# Reading a nanobody interface with PAAR

The target is PAAR: MSSRPVIQGRAQILIGDTTSHGGVVISGSPTTTVEGRPIARVGDMVTCPLCKPHVFPIIEGLGAFTDNYMAVALHGHKIGCGATLIASSNSREE

The starting binder is this nanobody, numbered sequentially along its chain: QLQLVETGGGLVKPGGSLRLSCVVSGFTSSNAVSAWVRQAPGKELEWVSTILPRYGAIYYEDSVRGRFTISTDNAKNTLYLQMSSLKPEDTAVYYCARGDVDSGSGFFGYGPWGQGTQVTVSS

Computed backbone of the complex, before any changes:
């Protein structure tokens, strides 16, 4: 049960995943989890160490696939500051 | 209904200190995000500080790091900004912002705003 769902060649984003700016996904689905981690959707909050105010919404998702009416976010989708989401399942740094 | 009331501003000399308060009503959140922003005359809004208490994360604008401290008191539903070593460039109206991390509501767009509190640092 450790594989992350992949949709159209892109891994699904979960709470705890990072961004190209070094941010972290901090909110997600109230109902849907993968390995105990909520899935991320458009509108969920993400931190950013580089861009003020250091918290941004996910602004890009796959509209064909929703969770509680919000488009699911995939690897490479953008947050409000322009950073891209990274599914960090195969590499990880503290 | 959500209301934000900023207080604690005033006129101080350079090097002085002030503590700003933001009392929040009509909003409850077990996982809040809060921020201070400011606007100097004729300038755009400038972000000052963000706090995410549940995650232990605090962020400061570079120009205020080491001089300003953001904090919260959940029992009083209050956000604070302790300002020290104040400089003339800190002169602005200070506003607070509040949102709920889990629902994604609020915070984005930096509103809703209260009336703000004026801080004037005059040499």
């Amino acid at each position: 049960m450790s594989s992350r769902p992949v949709i159209q060649g892109r891994a699904q984003i979960l709470i705890g995943d990072t961004t190209s700016h070094g941010g972290v996904v901090i909110s997600g689905s109230p109902t849907t989890t993968v390995e105990g981690r909520p899935i991320a959707r458009v509108g969920d909050m993400v931190t950013c160490p580089l861009c003020k105010p250091h918290v941004f919404p996910i602004i890009e998702g796959l509209g064909a696939f929703t969770d509680n009416y919000m488009a699911v976010a995939l690897h490479g989708h953008k947050i409000g500051c322009g950073a891209t989401l990274i599914a960090s399942s195969n590499s990880r740094e503290e | 209904q959500l209301q934000l009331v900023e207080t604690g501003g005033g006129l101080v000399k350079p090097g002085g200190s002030l503590r700003l308060s933001c009392v929040v009503s009509g909003f409850t959140s077990s996982n809040a995000v809060s921020a201070w922003v400011r606007q100097a005359p004729g300038k755009e809004l400038e972000w000052v500080s963000t706090i995410l208490p549940r995650y232990g994360a605090i962020y400061y604008e570079d120009s205020v790091r080491g001089r300003f401290t953001i904090s919260t008191d959940n029992a009083k539903n209050t956000l604070y900004l302790q300002m020290s070593s104040l400089k003339p460039e800190d002169t602005a109206v200070y506003y607070c912002a509040r949102g709920d991390v889990d629902s994604g509501s609020g915070f984005f767009g930096y509103g809703p705003w209260g009336q703000g509190t004026q801080v004037t640092v005059s040499s």

All structures and binding outcomes here come from computed models of the complex, not from measurements.

## CDR2, CDR3 and the surface around target Met45 and Pro53

What do p.Ile58Thr in the binder's CDR2 and p.Asp102Tyr and p.Phe107Pro in its CDR3 do together?

The variant is predicted to bind more weakly, so the starting design remains the baseline. Binder Ile58 has no stable contact, Asp102 grazes target Ser27 and Gly28, and binder Phe107 brushes target Met45 and Val55. The variant cannot be placed reliably; proline may distort CDR3, but its effect is not isolated.

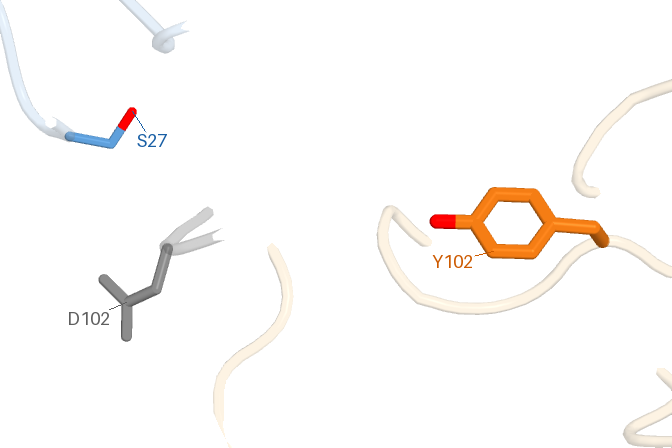
Binder p.Asp102Tyr is overlaid on the baseline pose near target Ser27, with the old side chain gray, the new one orange and the target blue. Only one of the repeated predictions is pictured each time, with dashes for its possible hydrogen bonds; the discussion ignores those that don't recur across predictions.

How does the binder fare with p.Thr50Ser, p.Asp102Thr and p.Tyr110Met?

This trial is a predicted loss, with no dependable pose. In the baseline, CDR2 Thr50 hydrogen-bonds to the backbone of target Pro53, and CDR3 Tyr110 rests against that proline. Serine keeps the hydroxyl but lacks a methyl that may orient it, while methionine gives up a flat ring suited to proline packing.

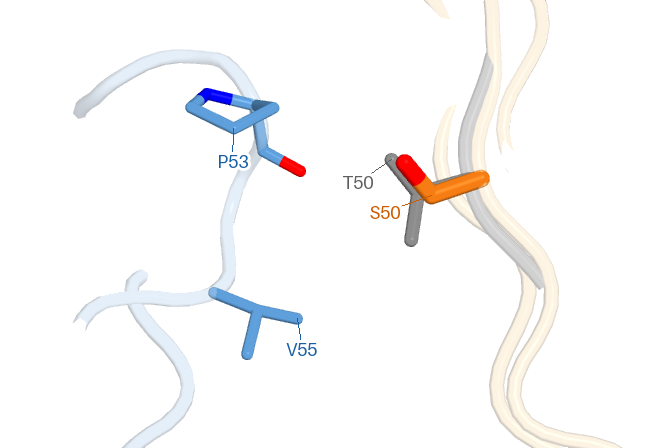
Binder p.Thr50Ser is overlaid on the baseline pose beside target Pro53 and Val55.

What follows from p.Thr50Ile, p.Tyr55Phe and p.Gly104Ala?

The set is predicted to be harmful, and its placement is uncertain. Both CDR2 substitutions remove hydroxyls that bond to the target backbone, at Pro53 and Ile26 respectively, which may explain the loss. Alanine also adds bulk where CDR3 skims target Gly43 and Met45.

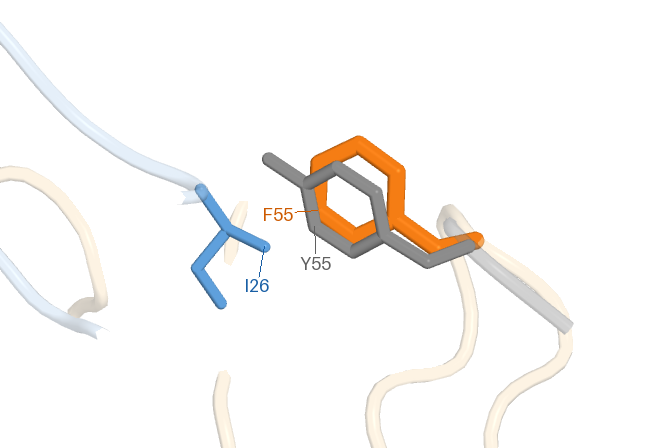
Binder p.Tyr55Phe is superposed on the baseline pose beside target Ile26.

Does p.Gly99Gln alone, in CDR3, make a difference?

It is predicted to be harmless, with binding about unchanged, and the baseline stays. Glycine has no lasting contact, whereas glutamine reaches target Met45 and the pose shifts. An added contact need not bring a net benefit.

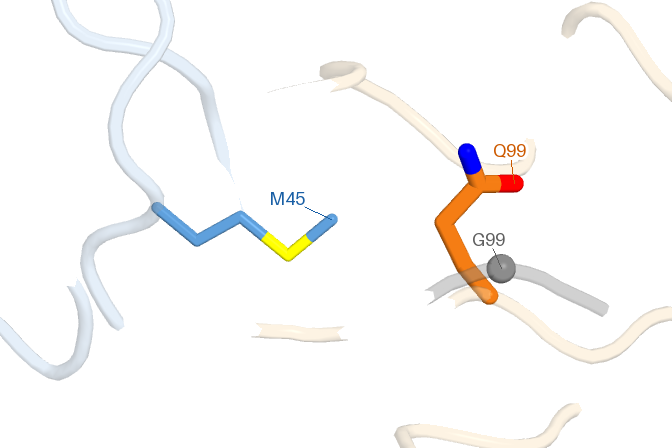
Binder p.Gly99Gln is shown with target Met45.

What is the effect of p.Thr50Arg, p.Tyr59Gln and p.Ser105Phe?

Weaker binding is predicted, without a trustworthy pose. Long, charged arginine replaces the threonine bonded to target Pro53, and CDR2 loses the ring lying against target His54. In CDR3, phenylalanine replaces a serine that only grazes target Met45. Crowding or lost packing could be responsible.

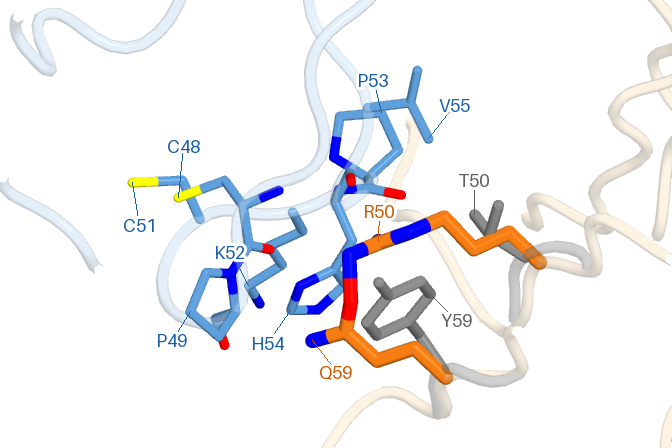
Binder p.Thr50Arg and p.Tyr59Gln are overlaid on the baseline pose near target Cys48, Lys52, Pro53 and His54.

And p.Thr50Phe by itself?

This substitution is predicted to be harmful. Phenylalanine cannot make threonine's hydrogen bond to target Pro53 and is much larger. With no reliable pose, the missing bond and the added bulk cannot be told apart as causes.

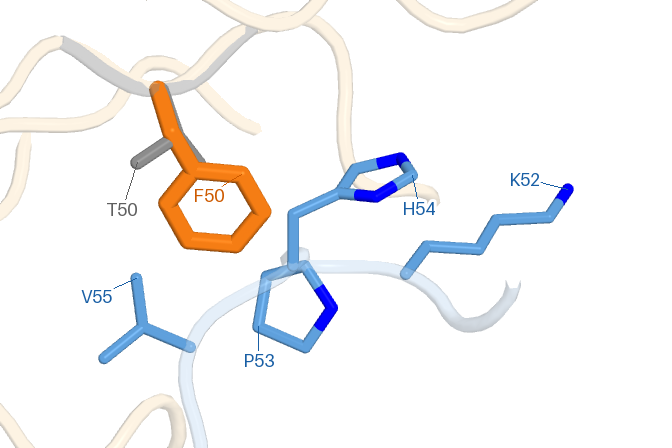
Binder p.Thr50Phe is laid onto the baseline pose beside target Lys52, Pro53, His54 and Val55.

## Aromatic contacts with target Pro53 to Pro57

How do p.Tyr55Leu, p.Tyr59Thr and p.Phe108Tyr affect the design?

They give a predicted loss and an unsettled pose. CDR2 gives up the rings that meet target Ile26 and His54. In CDR3, baseline Phe108 nestles against target Met45, Val55, Phe56 and Pro57, a nonpolar patch where an added hydroxyl might be costly to bury.

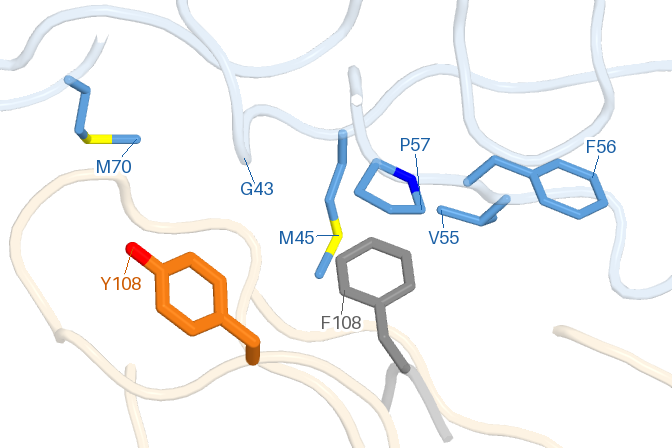
Binder p.Phe108Tyr is overlaid on the baseline pose near target Met45, Val55, Phe56 and Pro57.

What happens with the aliphatic pair p.Tyr59Leu and p.Tyr110Ile?

The variant is predicted to bind more weakly, and its contacts are uncertain. The original tyrosines lie against target His54 and Pro53. Since both replacements are hydrophobic, at least one site probably wants something more, such as tyrosine's flat face or reach.

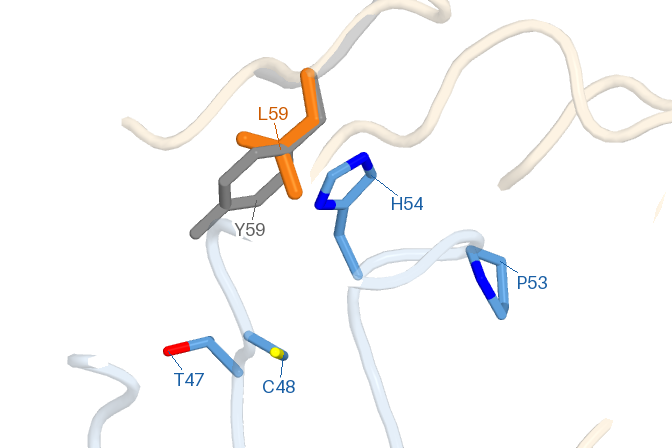
Binder p.Tyr59Leu is superposed on the baseline pose near target Thr47, Cys48, Pro53 and His54.

What about p.Tyr59Glu with p.Phe108Trp?

This pair is predicted to be harmful and yields no convincing pose. Glutamate puts a charge where a ring meets target His54, while tryptophan enlarges the side chain on the target's Met45 and Val55 patch. Either could spoil the fit.

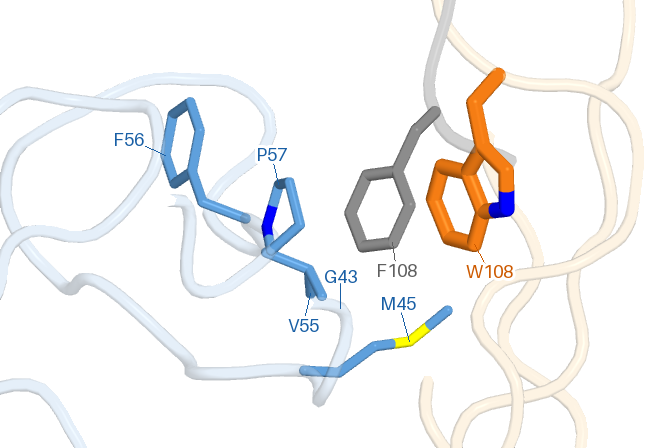
Binder p.Phe108Trp is laid onto the baseline pose near target Met45, Val55, Phe56 and Pro57.

Where do p.Thr50Ile, p.Gly104Trp and p.Tyr110Met lead?

They lead to a predicted loss, with the binder's position unresolved. Target Pro53 is deprived of both its hydrogen-bonding threonine and its aromatic neighbor. Tryptophan may also be too large where the binder's glycine passes target Gly43 and Met45.

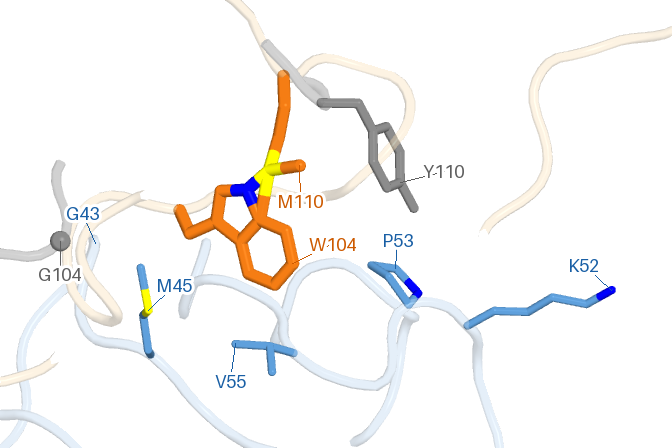
Binder p.Gly104Trp and p.Tyr110Met are overlaid on the baseline pose near target Gly43, Met45 and Pro53.

How does the polar pair p.Tyr59Asn and p.Tyr110Asp compare with the baseline?

It is predicted to bind more weakly. No firm pose emerges, but these short side chains probably cannot cover target His54 and Pro53 as tyrosines do. Neither this pair nor the aliphatic one stands in for the two rings.

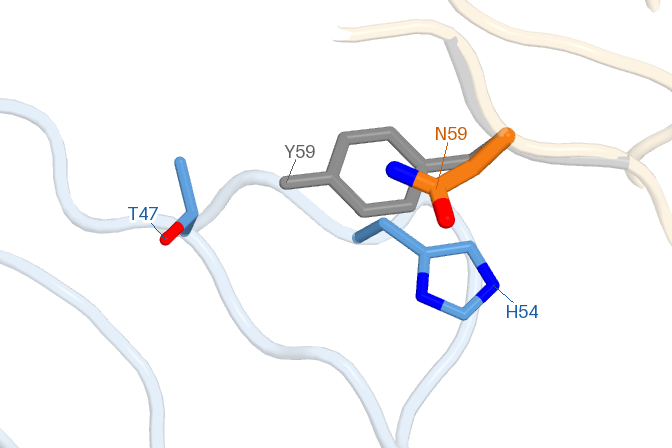
Binder p.Tyr59Asn is superposed on the baseline pose beside target Thr47 and His54.

## The binder loops facing target Gly43 to Thr47

What does p.Ala57Leu do in CDR2?

The variant is predicted to bind more tightly and becomes the baseline. Alanine makes no consistent contact, while leucine just reaches Thr47 on a target strand, and the pose shifts. So light a touch hardly explains the gain; the repositioning may contribute.

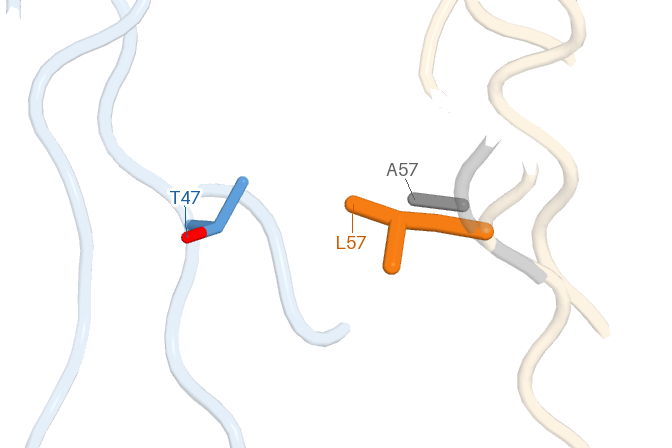
Binder p.Ala57Leu is shown with target Thr47.

With binder Leu57 in place, what comes of p.Arg54Asn, p.Gly99Gln and p.Ser105Gly?

The trial is a predicted gain, and all three join the baseline. CDR2 position 54 has no stable contact before or after. In CDR3, two previously unengaged positions find partners: Gln99 lies against target Met45, and binder Gly105 forms a backbone-to-backbone hydrogen bond with target Gly43, perhaps allowed by glycine's flexibility. Meanwhile, binder Phe108 loses target Pro57. The glutamine is neutral alone in the starting design, and no single substitution can be credited here.

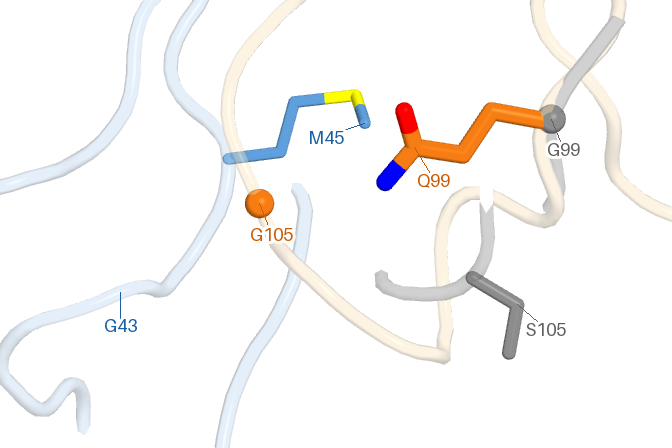
Binder p.Ser105Gly and p.Gly99Gln appear with target Gly43 and Met45, with the old binder laid onto the new pose.

How does this baseline respond to p.Tyr55Asp and p.Leu57Gln?

The predicted loss is large, and no reliable pose remains. Binder Tyr55 rests on target Ile26, a nonpolar partner that probably suits aspartate poorly. Glutamine also replaces the leucine near target Thr47, and may undo its benefit.

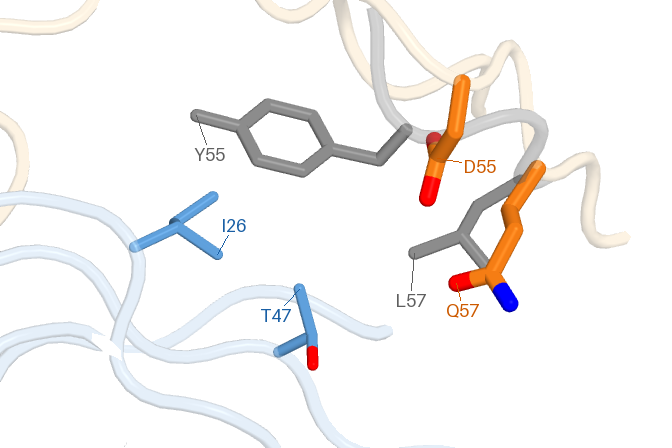
Binder p.Tyr55Asp and p.Leu57Gln are overlaid on the baseline pose beside target Ile26 and Thr47.

What results from p.Asp102Thr, p.Gly104Arg and p.Phe107Tyr, all in CDR3?

The variant is predicted to bind far more weakly and cannot be positioned with confidence. Baseline Asp102 only grazes target Ser27, but binder Gly104 skims target Ser27, Gly43, Asp44 and Met45, possibly leaving no room for arginine. Binder Phe107 now sits against target Pro53 and Val55, where a hydroxyl might also be unwelcome.

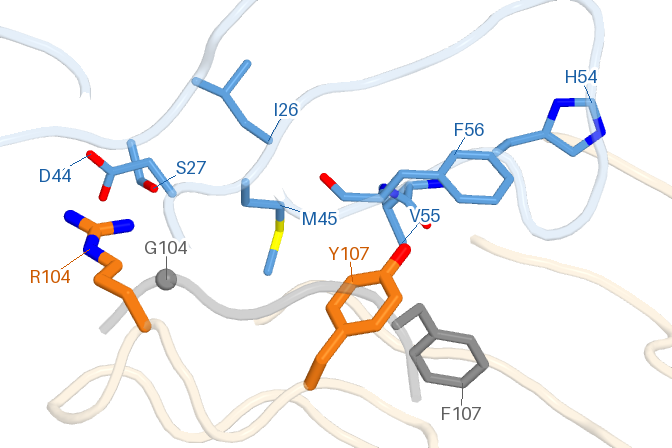
Binder p.Phe107Tyr and p.Gly104Arg are laid onto the baseline pose near target Ser27, Asp44, Met45 and Val55.

What about p.Tyr55Ile with p.Gly104Asn?

The pair is predicted to be very harmful, leaving the pose in doubt. Isoleucine is nonpolar but lacks tyrosine's reach toward target Ile26. Asparagine adds a side chain where CDR3 runs close to target Gly43 through Met45, so lost packing and crowding are both plausible.

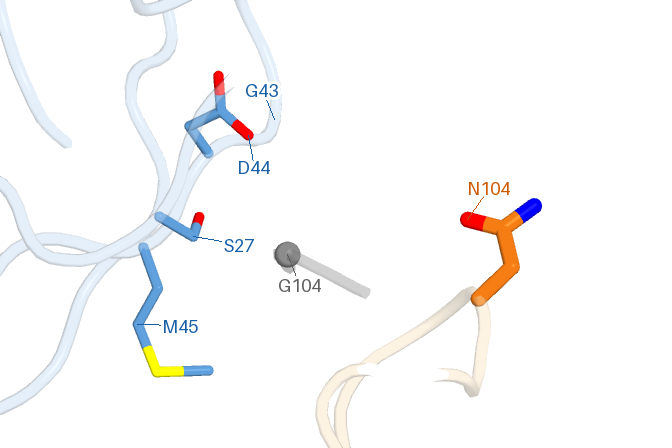
Binder p.Gly104Asn is superposed on the baseline pose near target Ser27, Gly43, Asp44 and Met45.

## CDR1 and CDR3 around target Val55

Does the extra carbon of p.Val33Ile in CDR1 matter?

It brings a large predicted loss. Valine and isoleucine both lie against target Met45 and Val55, so the contacts do not explain the result. One inference is that valine already fills the available space.

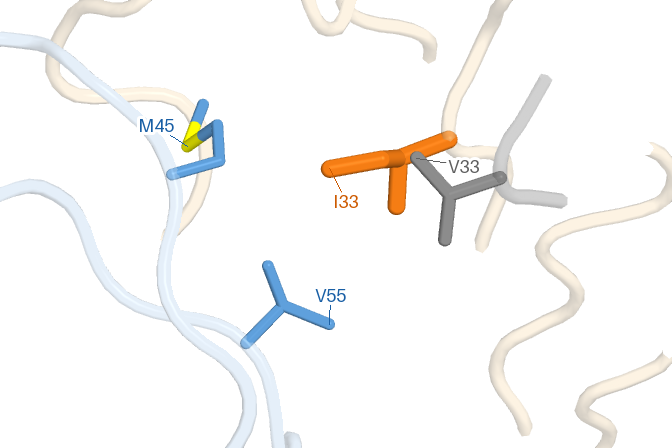
Binder p.Val33Ile is shown with target Met45 and Val55.

How do p.Thr50Ser and p.Gly106Tyr fare together?

Much weaker binding is predicted, with no dependable placement. Serine might hold the hydrogen bond to target Pro53 less steadily than threonine. Tyrosine could crowd or reshape CDR3 where glycine lightly touches target Phe56 and Pro57.

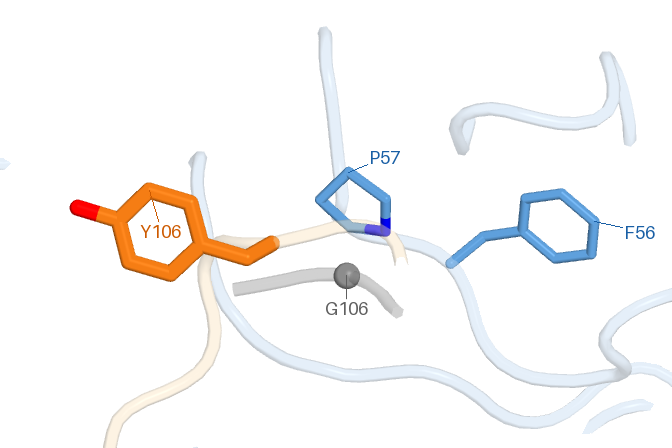
Binder p.Gly106Tyr is overlaid on the baseline pose beside target Phe56 and Pro57.

What do p.Phe108Leu and p.Gly109Glu do in CDR3?

The pair is predicted to be helpful and is carried forward. In this baseline, Phe108 no longer holds a stable contact, whereas leucine settles against target Pro53. Binder position 109 has no lasting contact either way. Elsewhere, binder Leu52 regains target Ile26, a contact present at the start, and binder Val33 loses target Val55. Leucine may suit the altered pose better, though glutamate could contribute through loop shape.

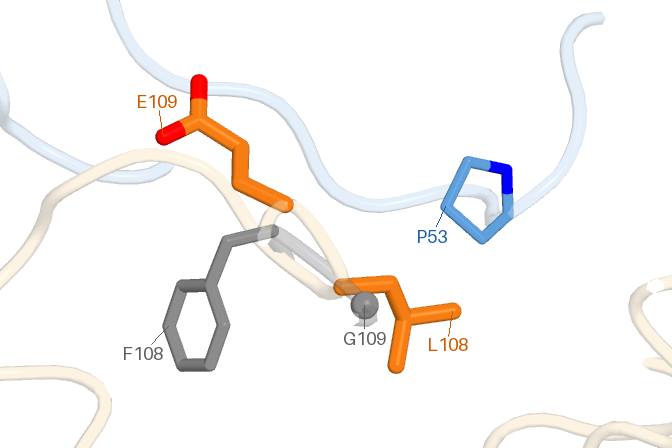
Binder p.Phe108Leu and p.Gly109Glu are shown with target Pro53.

## The whole interface

The best design carries p.Arg54Asn, p.Ala57Leu, p.Gly99Gln, p.Ser105Gly, p.Phe108Leu and p.Gly109Glu. It is predicted to bind far more tightly than the start, with a confidently modelled interface.

Its sequence is: QLQLVETGGGLVKPGGSLRLSCVVSGFTSSNAVSAWVRQAPGKELEWVSTILPNYGLIYYEDSVRGRFTISTDNAKNTLYLQMSSLKPEDTAVYYCARQDVDSGGGFLEYGPWGQGTQVTVSS

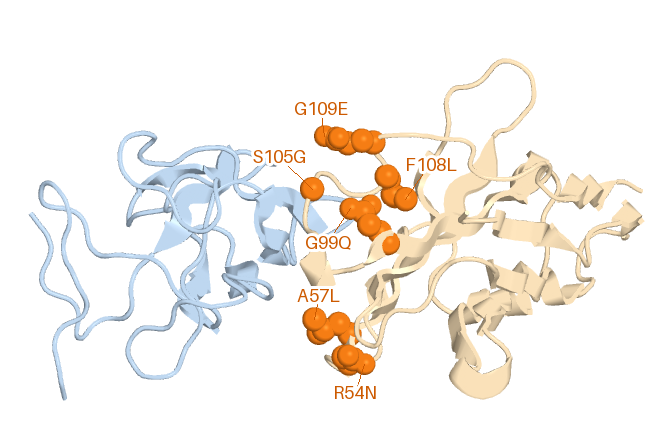
The final complex shows PAAR in pale blue and the binder in pale orange, with side chains that differ from the start as orange spheres.

The predictions favor nonpolar and aromatic packing, supported by hydrogen bonds to PAAR's backbone. Binder framework Trp47 covers the target loop from Lys52 to His54, and binder Tyr59 lays its ring against that histidine. The small hydroxyl side chain of binder Thr50 bonds to target Pro53, which also meets the binder's nonpolar Phe107 and Leu108. The starting salt bridge between binder Glu61 and target Lys52 is absent from the final contacts.

Target Met45 is met by binder Val33, Gln99 and Val101, and target Val55 by binder Leu52 and Phe107. Target Ile26 takes packing from binder Leu52, Val101 and Tyr55, with the tyrosine also bonding to its backbone. The models favor leucine over alanine at binder position 57, and place binder Gly105 backbone to backbone with target Gly43.

The clearest things to avoid in the binder are phenylalanine at 50 and isoleucine at 33, each a predicted loss alone. On the less direct evidence of combined substitutions, the predictions also favor keeping binder Thr50, the rings of Tyr55, Tyr59, Phe107 and Tyr110, and the small, flexible Gly104 and Gly106.